Researcher: The target is the 3-oxoacyl-[acyl-carrier-protein] reductase FabG from the Klebsiella/Raoultella group.

Target sequence: MSFQHKVAIVTGSTAGIGEVVAEQLHQAGARVIVVGRSREQAERKAKSLSADGRTAAGIACDVSQPEQVRRMIDEVVSRFGRLDLCG

Starting nanobody: QVQLVESGGGSVQAGGSLRLSCAASGSISSFSSMGWYRQAPGKQRELVAAIFSNGITRYADFVKGRFTISRDNAKNTVYLQMNSLKPEDTAVYYCKATRERDPGSFEVDHYWGQGTQVTVSS

Modeller: Every structure and binding effect here is computed by a predictive model, not measured.

Researcher: What does V108L do in the binder's CDR3?

Modeller: It ranks far lower than the starting design, which remains the baseline. V108 rests against target F80, whereas the leucine variant has no reliable predicted placement. Both side chains are hydrophobic, so the trouble may be leucine's longer reach and different branching.

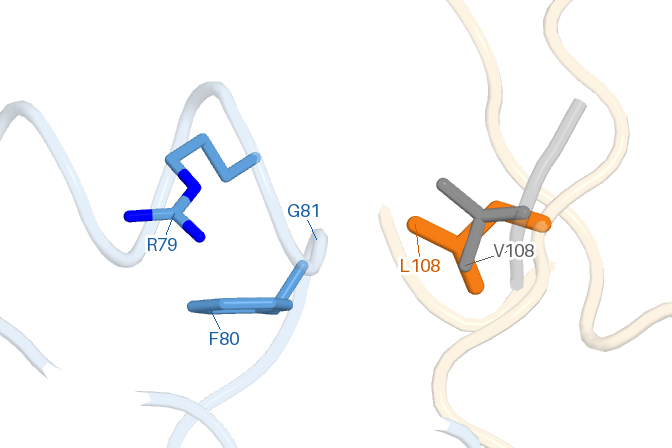
V108L near target R79, F80 and G81, with the old side chain gray, the new one orange and target residues blue. Throughout, dashed lines are the polar contacts of just the one model drawn; the text counts only contacts that most of the models share.

Researcher: How about S33D in CDR1 with P103I in CDR3?

Modeller: Predicted affinity decreases sharply. In the baseline, binder S33 touches target G81 and binder P103 touches target H5, but the variant cannot be placed with confidence. A carboxylate might sit poorly beside the backbone of G81, though either mutation could be responsible.

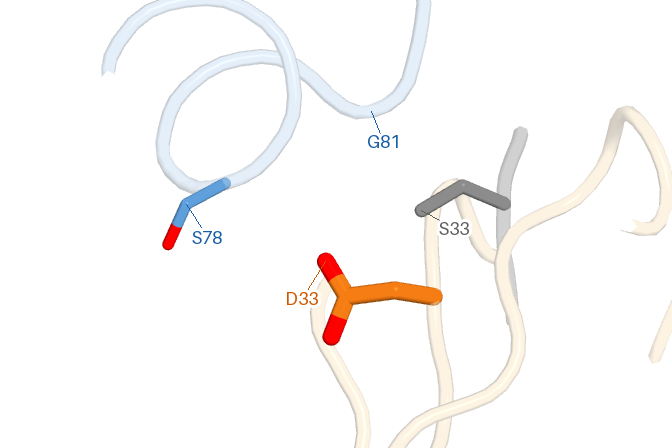
S33D beside target S78 and G81.

Researcher: And P103L with F106S, both in CDR3?

Modeller: That variant is far inferior by the score, and its binding mode is uncertain. Binder F106 normally nestles among target V7, R31, V32, I33, R54 through A57, and F80, with a backbone-to-backbone hydrogen bond to R54. Serine could not fill that largely hydrophobic pocket. This is the likely cause, although replacing the proline next to target H5 may contribute.

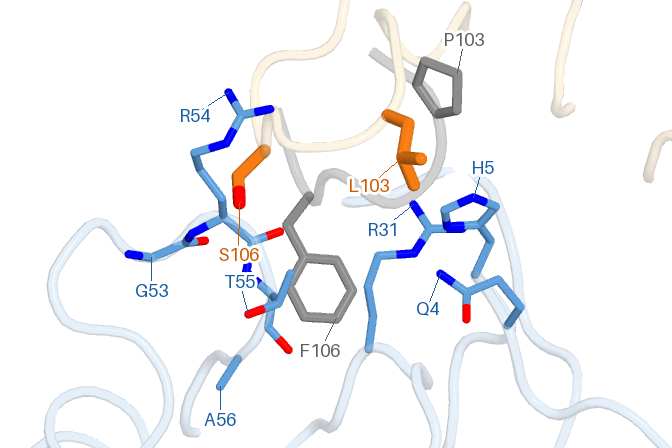
F106S and P103L overlaid on the earlier pose, with target H5, R31 and G53 through A56.

Researcher: What happens with R58S in CDR2 and S105V in CDR3?

Modeller: The ranking is essentially unchanged, so the baseline stays. Binder position 58 loses its salt bridge to target D74 but still touches I73. V105 keeps the backbone hydrogen bond to target R31 and adds contact with R54.

Elsewhere, binder Y37 gains a hydrogen bond to target D74 and binder S32 meets target R82, while binder S33 and F52 leave target G81 and binder K96 loses its bond to target S78. The gains and losses may cancel.

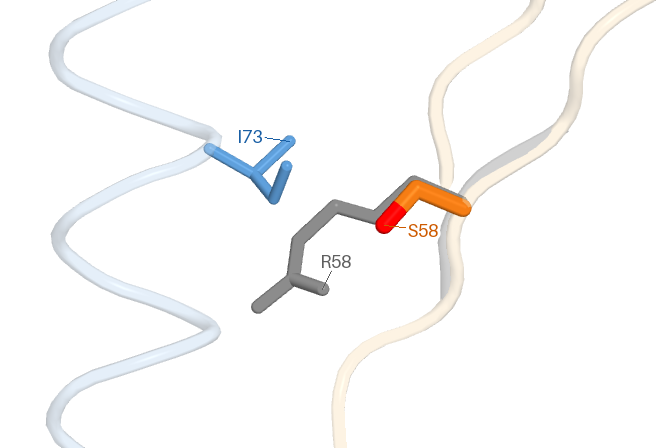
R58S beside target I73, with the old binder overlaid on the new pose.

Researcher: How does the CDR3 pair P103N and V108W fare?

Modeller: It underperforms heavily in silico. No dependable complex emerges to show what becomes of the contacts with target H5 and F80. Since even leucine is poorly tolerated at binder position 108, tryptophan is plausibly too bulky.

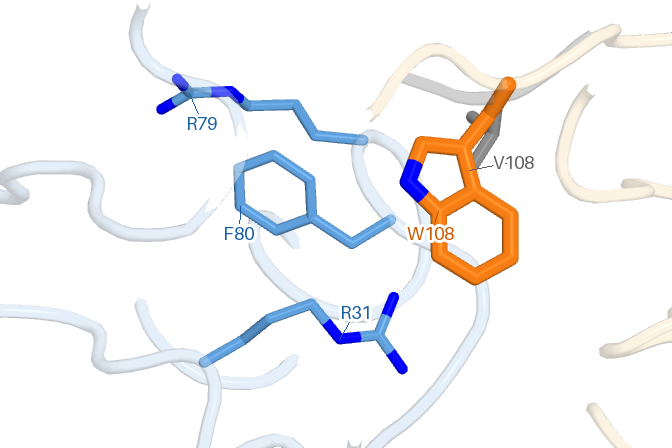
V108W overlaid on the earlier pose, near target R31, R79 and F80.

Researcher: What about S105N with V108Y in the same loop?

Modeller: This ranks far below the baseline, with no trustworthy pose. Binder S105 bonds to target R31 through its backbone, which asparagine could in principle preserve. Suspicion falls more on the large ring replacing valine beside target F80, but the pair does not isolate it.

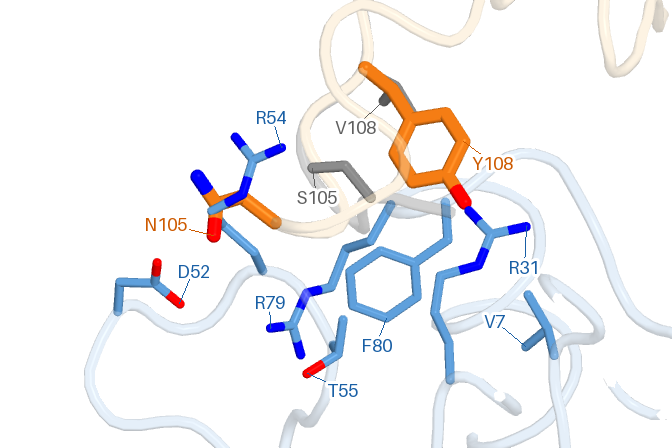
V108Y and S105N overlaid on the earlier pose, with target R31, R54, R79 and F80.

Researcher: What does E107Y do on its own in CDR3?

Modeller: Predicted affinity increases, and this variant becomes the baseline. The glutamate forms a salt bridge with target R54. Tyrosine instead lies against that arginine and hydrogen-bonds to the backbone of target D52. An aromatic ring offers arginine a broad surface, while the hydroxyl can reach a polar partner. Together these seem to outweigh both the old salt bridge and another that disappears, between binder E100 and target R82.

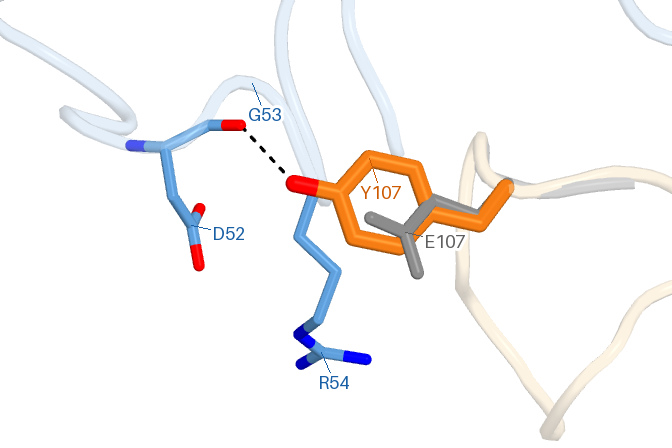
E107Y with target D52, G53 and R54.

Researcher: From there, what do P103Y and Y107R do?

Modeller: The variant ranks lower, so Y107 stays. Binder Y103 touches target H5 as the proline does. R107 forms a salt bridge with target D52 and still lies along target R54, but now brings like charges together. Binder E100 regains its bridge to target R82, while binder H110 loses a hydrogen bond to the backbone of target R79. Repulsion from R54 is a reasonable explanation, though P103Y may share the cost.

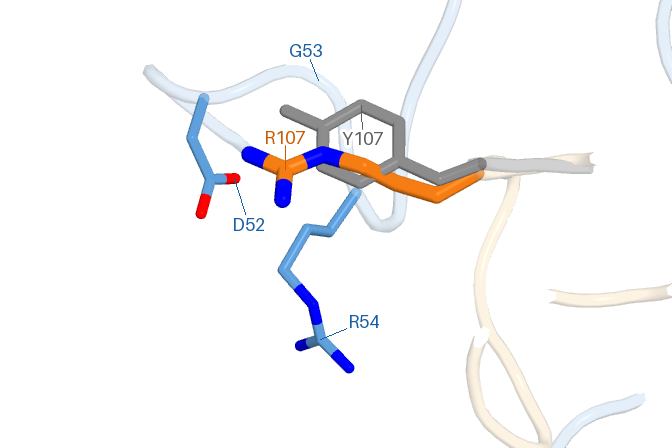
Y107R with target D52, G53 and R54.

Researcher: And S33I in CDR1 together with K96Y in CDR3?

Modeller: By the score it is far inferior, and the prediction settles on no convincing arrangement. In the baseline, binder S33 meets target G81, and binder K96 hydrogen-bonds to the backbone of target S78. Tyrosine may not reproduce that bond, or isoleucine may crowd G81.

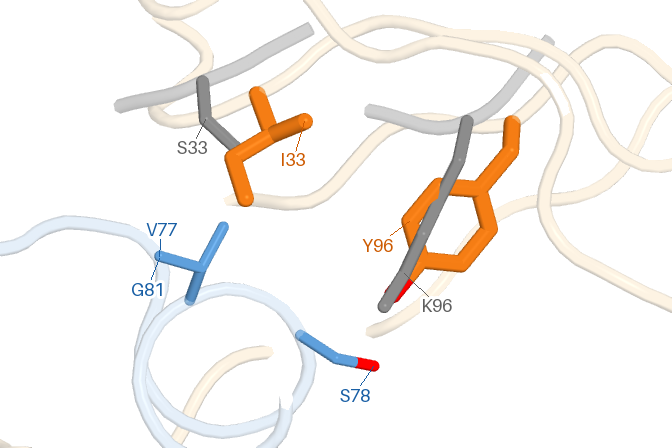
S33I and K96Y near target V77, S78 and G81.

Researcher: What comes of G104S and S105R in CDR3?

Modeller: They underperform the baseline in silico. Binder G104 makes a backbone hydrogen bond to target H5, whereas serine only grazes H5, R31 and T55. R105 keeps the backbone bond to target R31 but sets its positive charge against target R54.

Binder S32, F52 and E100 gain contacts along target G81 to L83, yet binder N54, D102 and F106 lose their links to target D84, R54 and I33, respectively. Charge repulsion or the loss of glycine's flexibility could be unsettling the loop.

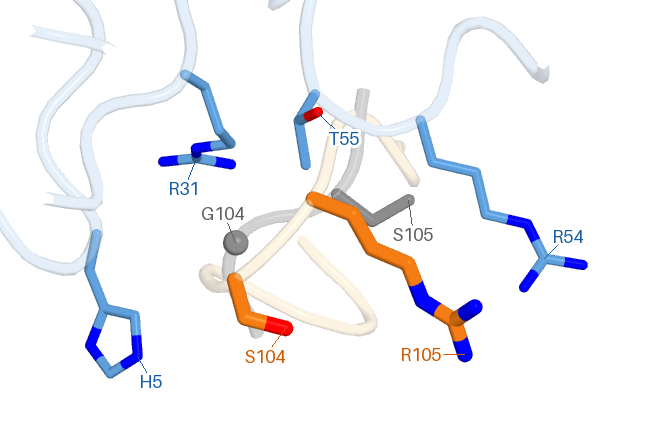
S105R and G104S with target H5, R31, R54 and T55.

Researcher: How do K96H and S105K compare, also in CDR3?

Modeller: Predicted affinity decreases steeply, and the pose is too uncertain to read. Histidine may be too short to reach the backbone of target S78 as lysine does, and K105 would put a positive charge near target R31 and R54. Either could matter.

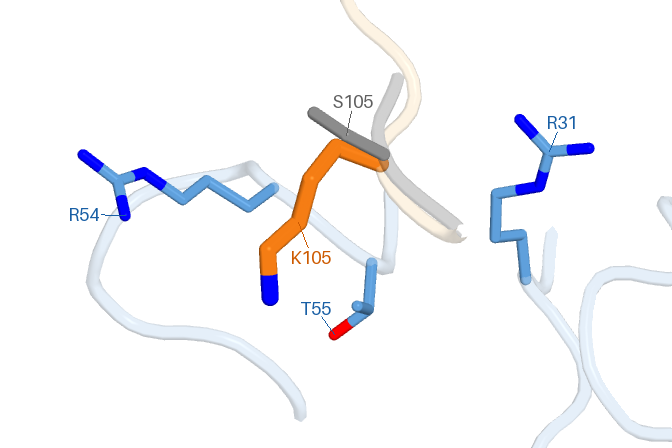
S105K near target R31, R54 and T55.

Researcher: What about S33T in CDR1 with T98M in CDR3?

Modeller: This variant outperforms the baseline in silico, and both mutations are carried forward. T33 retains contact with target G81 and adds a hydrogen bond to its backbone. Where binder T98 touches only G81, methionine extends across target S78, R79, F80 and G81, and its flexible, nonpolar chain may suit this helix end.

Binder Y37 also gains a hydrogen bond to target S78, while binder F52 and N54 lose their contacts with target R82 and D84, respectively. Neither mutation can be credited alone.

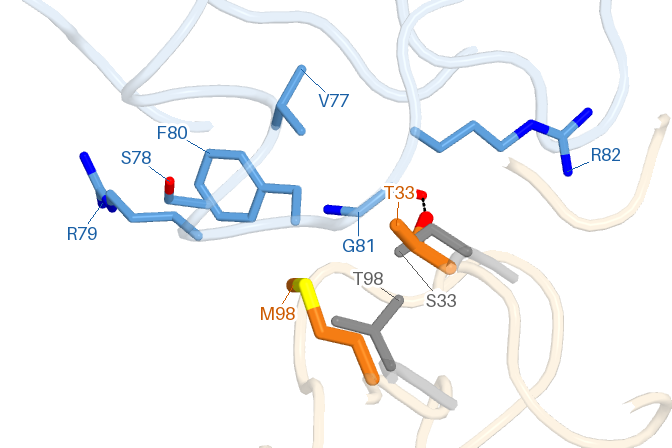
T98M and S33T with target V77 through R82.

Researcher: What is the effect of F52L and R58H in CDR2?

Modeller: The pair is superior by the score and joins the baseline. Binder F52 touches target V77 and G81, while leucine meets R82 instead. H58 keeps the contact with target I73, picks up V77, and replaces the salt bridge to D74 with a hydrogen bond. Its compact polar ring may suit a helix face that mixes hydrophobic and acidic residues, although its contribution cannot be separated from leucine's.

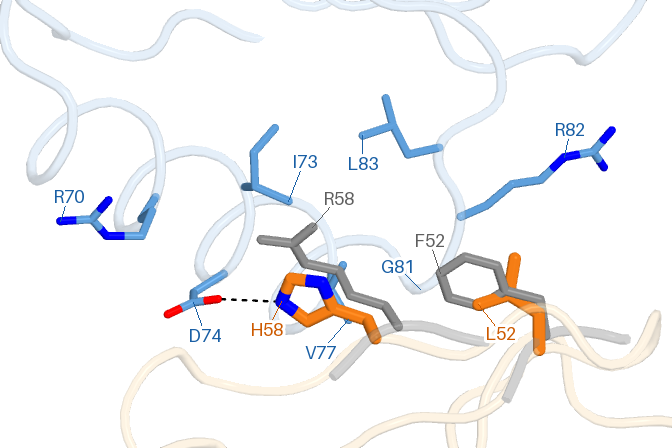
R58H and F52L with target I73, D74, V77, G81 and R82.

Researcher: And S32P in CDR1 with V108K in CDR3?

Modeller: It ranks much lower, without a credible docked arrangement. In the baseline, binder S32 only brushes target F80 and G81, while V108 sits against F80. A long, charged lysine seems a poor substitute there, in line with the other replacements of this valine. Proline could also distort CDR1.

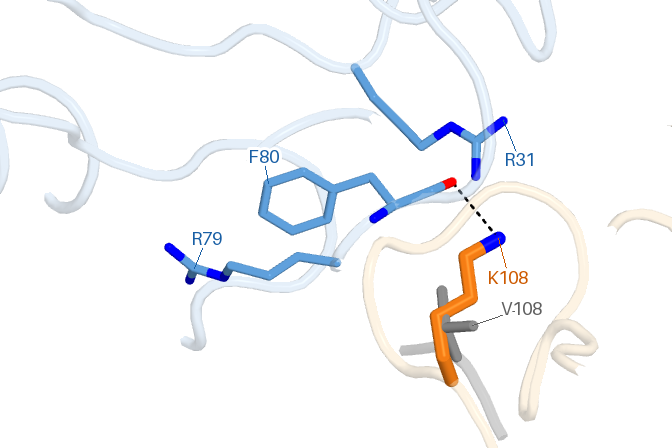
V108K near target R31, R79 and F80.

Researcher: How does T33G in CDR1 fare with P103V in CDR3?

Modeller: Predicted affinity is about level, and the baseline is kept. Glycine gives up the hydrogen bond to target G81, while valine rests on target H5, which the proline by now hardly reaches. Binder M98 loses contact with target S78 through F80. In possible compensation, binder S32 and H110 gain hydrogen bonds to the backbones of target F80 and R79, and binder L52 meets G81.

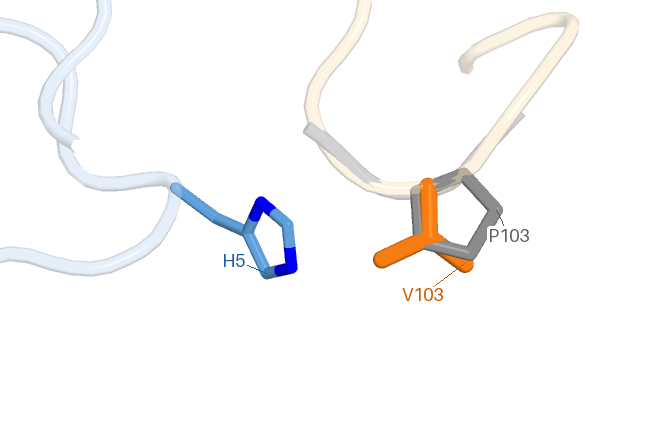
P103V beside target H5.

Researcher: What do D102H and F106Y do in CDR3?

Modeller: They underperform by a wide margin in silico, leaving the binder's placement unresolved. Binder D102 scarcely touches target R54 in this baseline, whereas F106 fills the pocket that includes target V7, I33 and F80. The added hydroxyl may lack room or a bonding partner there, though an effect of the histidine cannot be excluded.

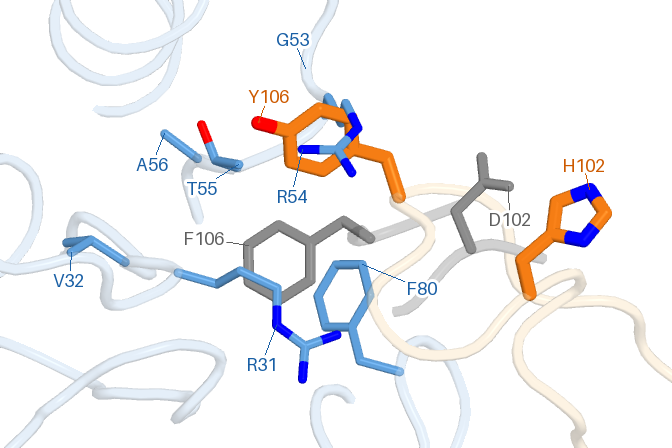
F106Y and D102H overlaid on the earlier pose, with target R31, V32, R54, A56 and F80.

Researcher: Which design is best overall, and what does this target want from a binder?

Modeller: The design carrying S33T, F52L, R58H, T98M and E107Y ranks far higher than the start and has a confidently predicted interface.

Its sequence: QVQLVESGGGSVQAGGSLRLSCAASGSISSFSTMGWYRQAPGKQRELVAAILSNGITHYADFVKGRFTISRDNAKNTVYLQMNSLKPEDTAVYYCKAMRERDPGSFYVDHYWGQGTQVTVSS

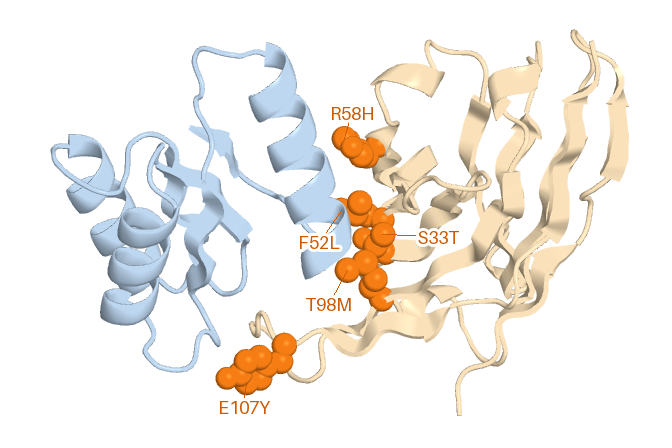
The final complex, with the target pale blue, the binder pale orange and side chains that differ from the start as orange spheres.

Modeller: The predictions favor an interface built around the binder's CDR3, with phenylalanine at 106 in the hydrophobic pocket, a compact valine at 108 against target F80, and tyrosine at 107 along target R54. That tyrosine is the only gain traced to a single mutation. Binder K96 and the backbone of S105 supply hydrogen bonds, and binder E100 pairs with target R31.

Along the target helix and the loop after it, they favor binder T33 with M98, and L52 with H58, each pair combining a hydrogen-bonding side chain with a nonpolar one.

They argue against larger residues at binder position 108. With less certainty, because those mutations come in pairs, they also disfavor replacing binder F106 or K96, putting aspartate or isoleucine at 33, or placing a positive charge at 105 or 107 beside target R54.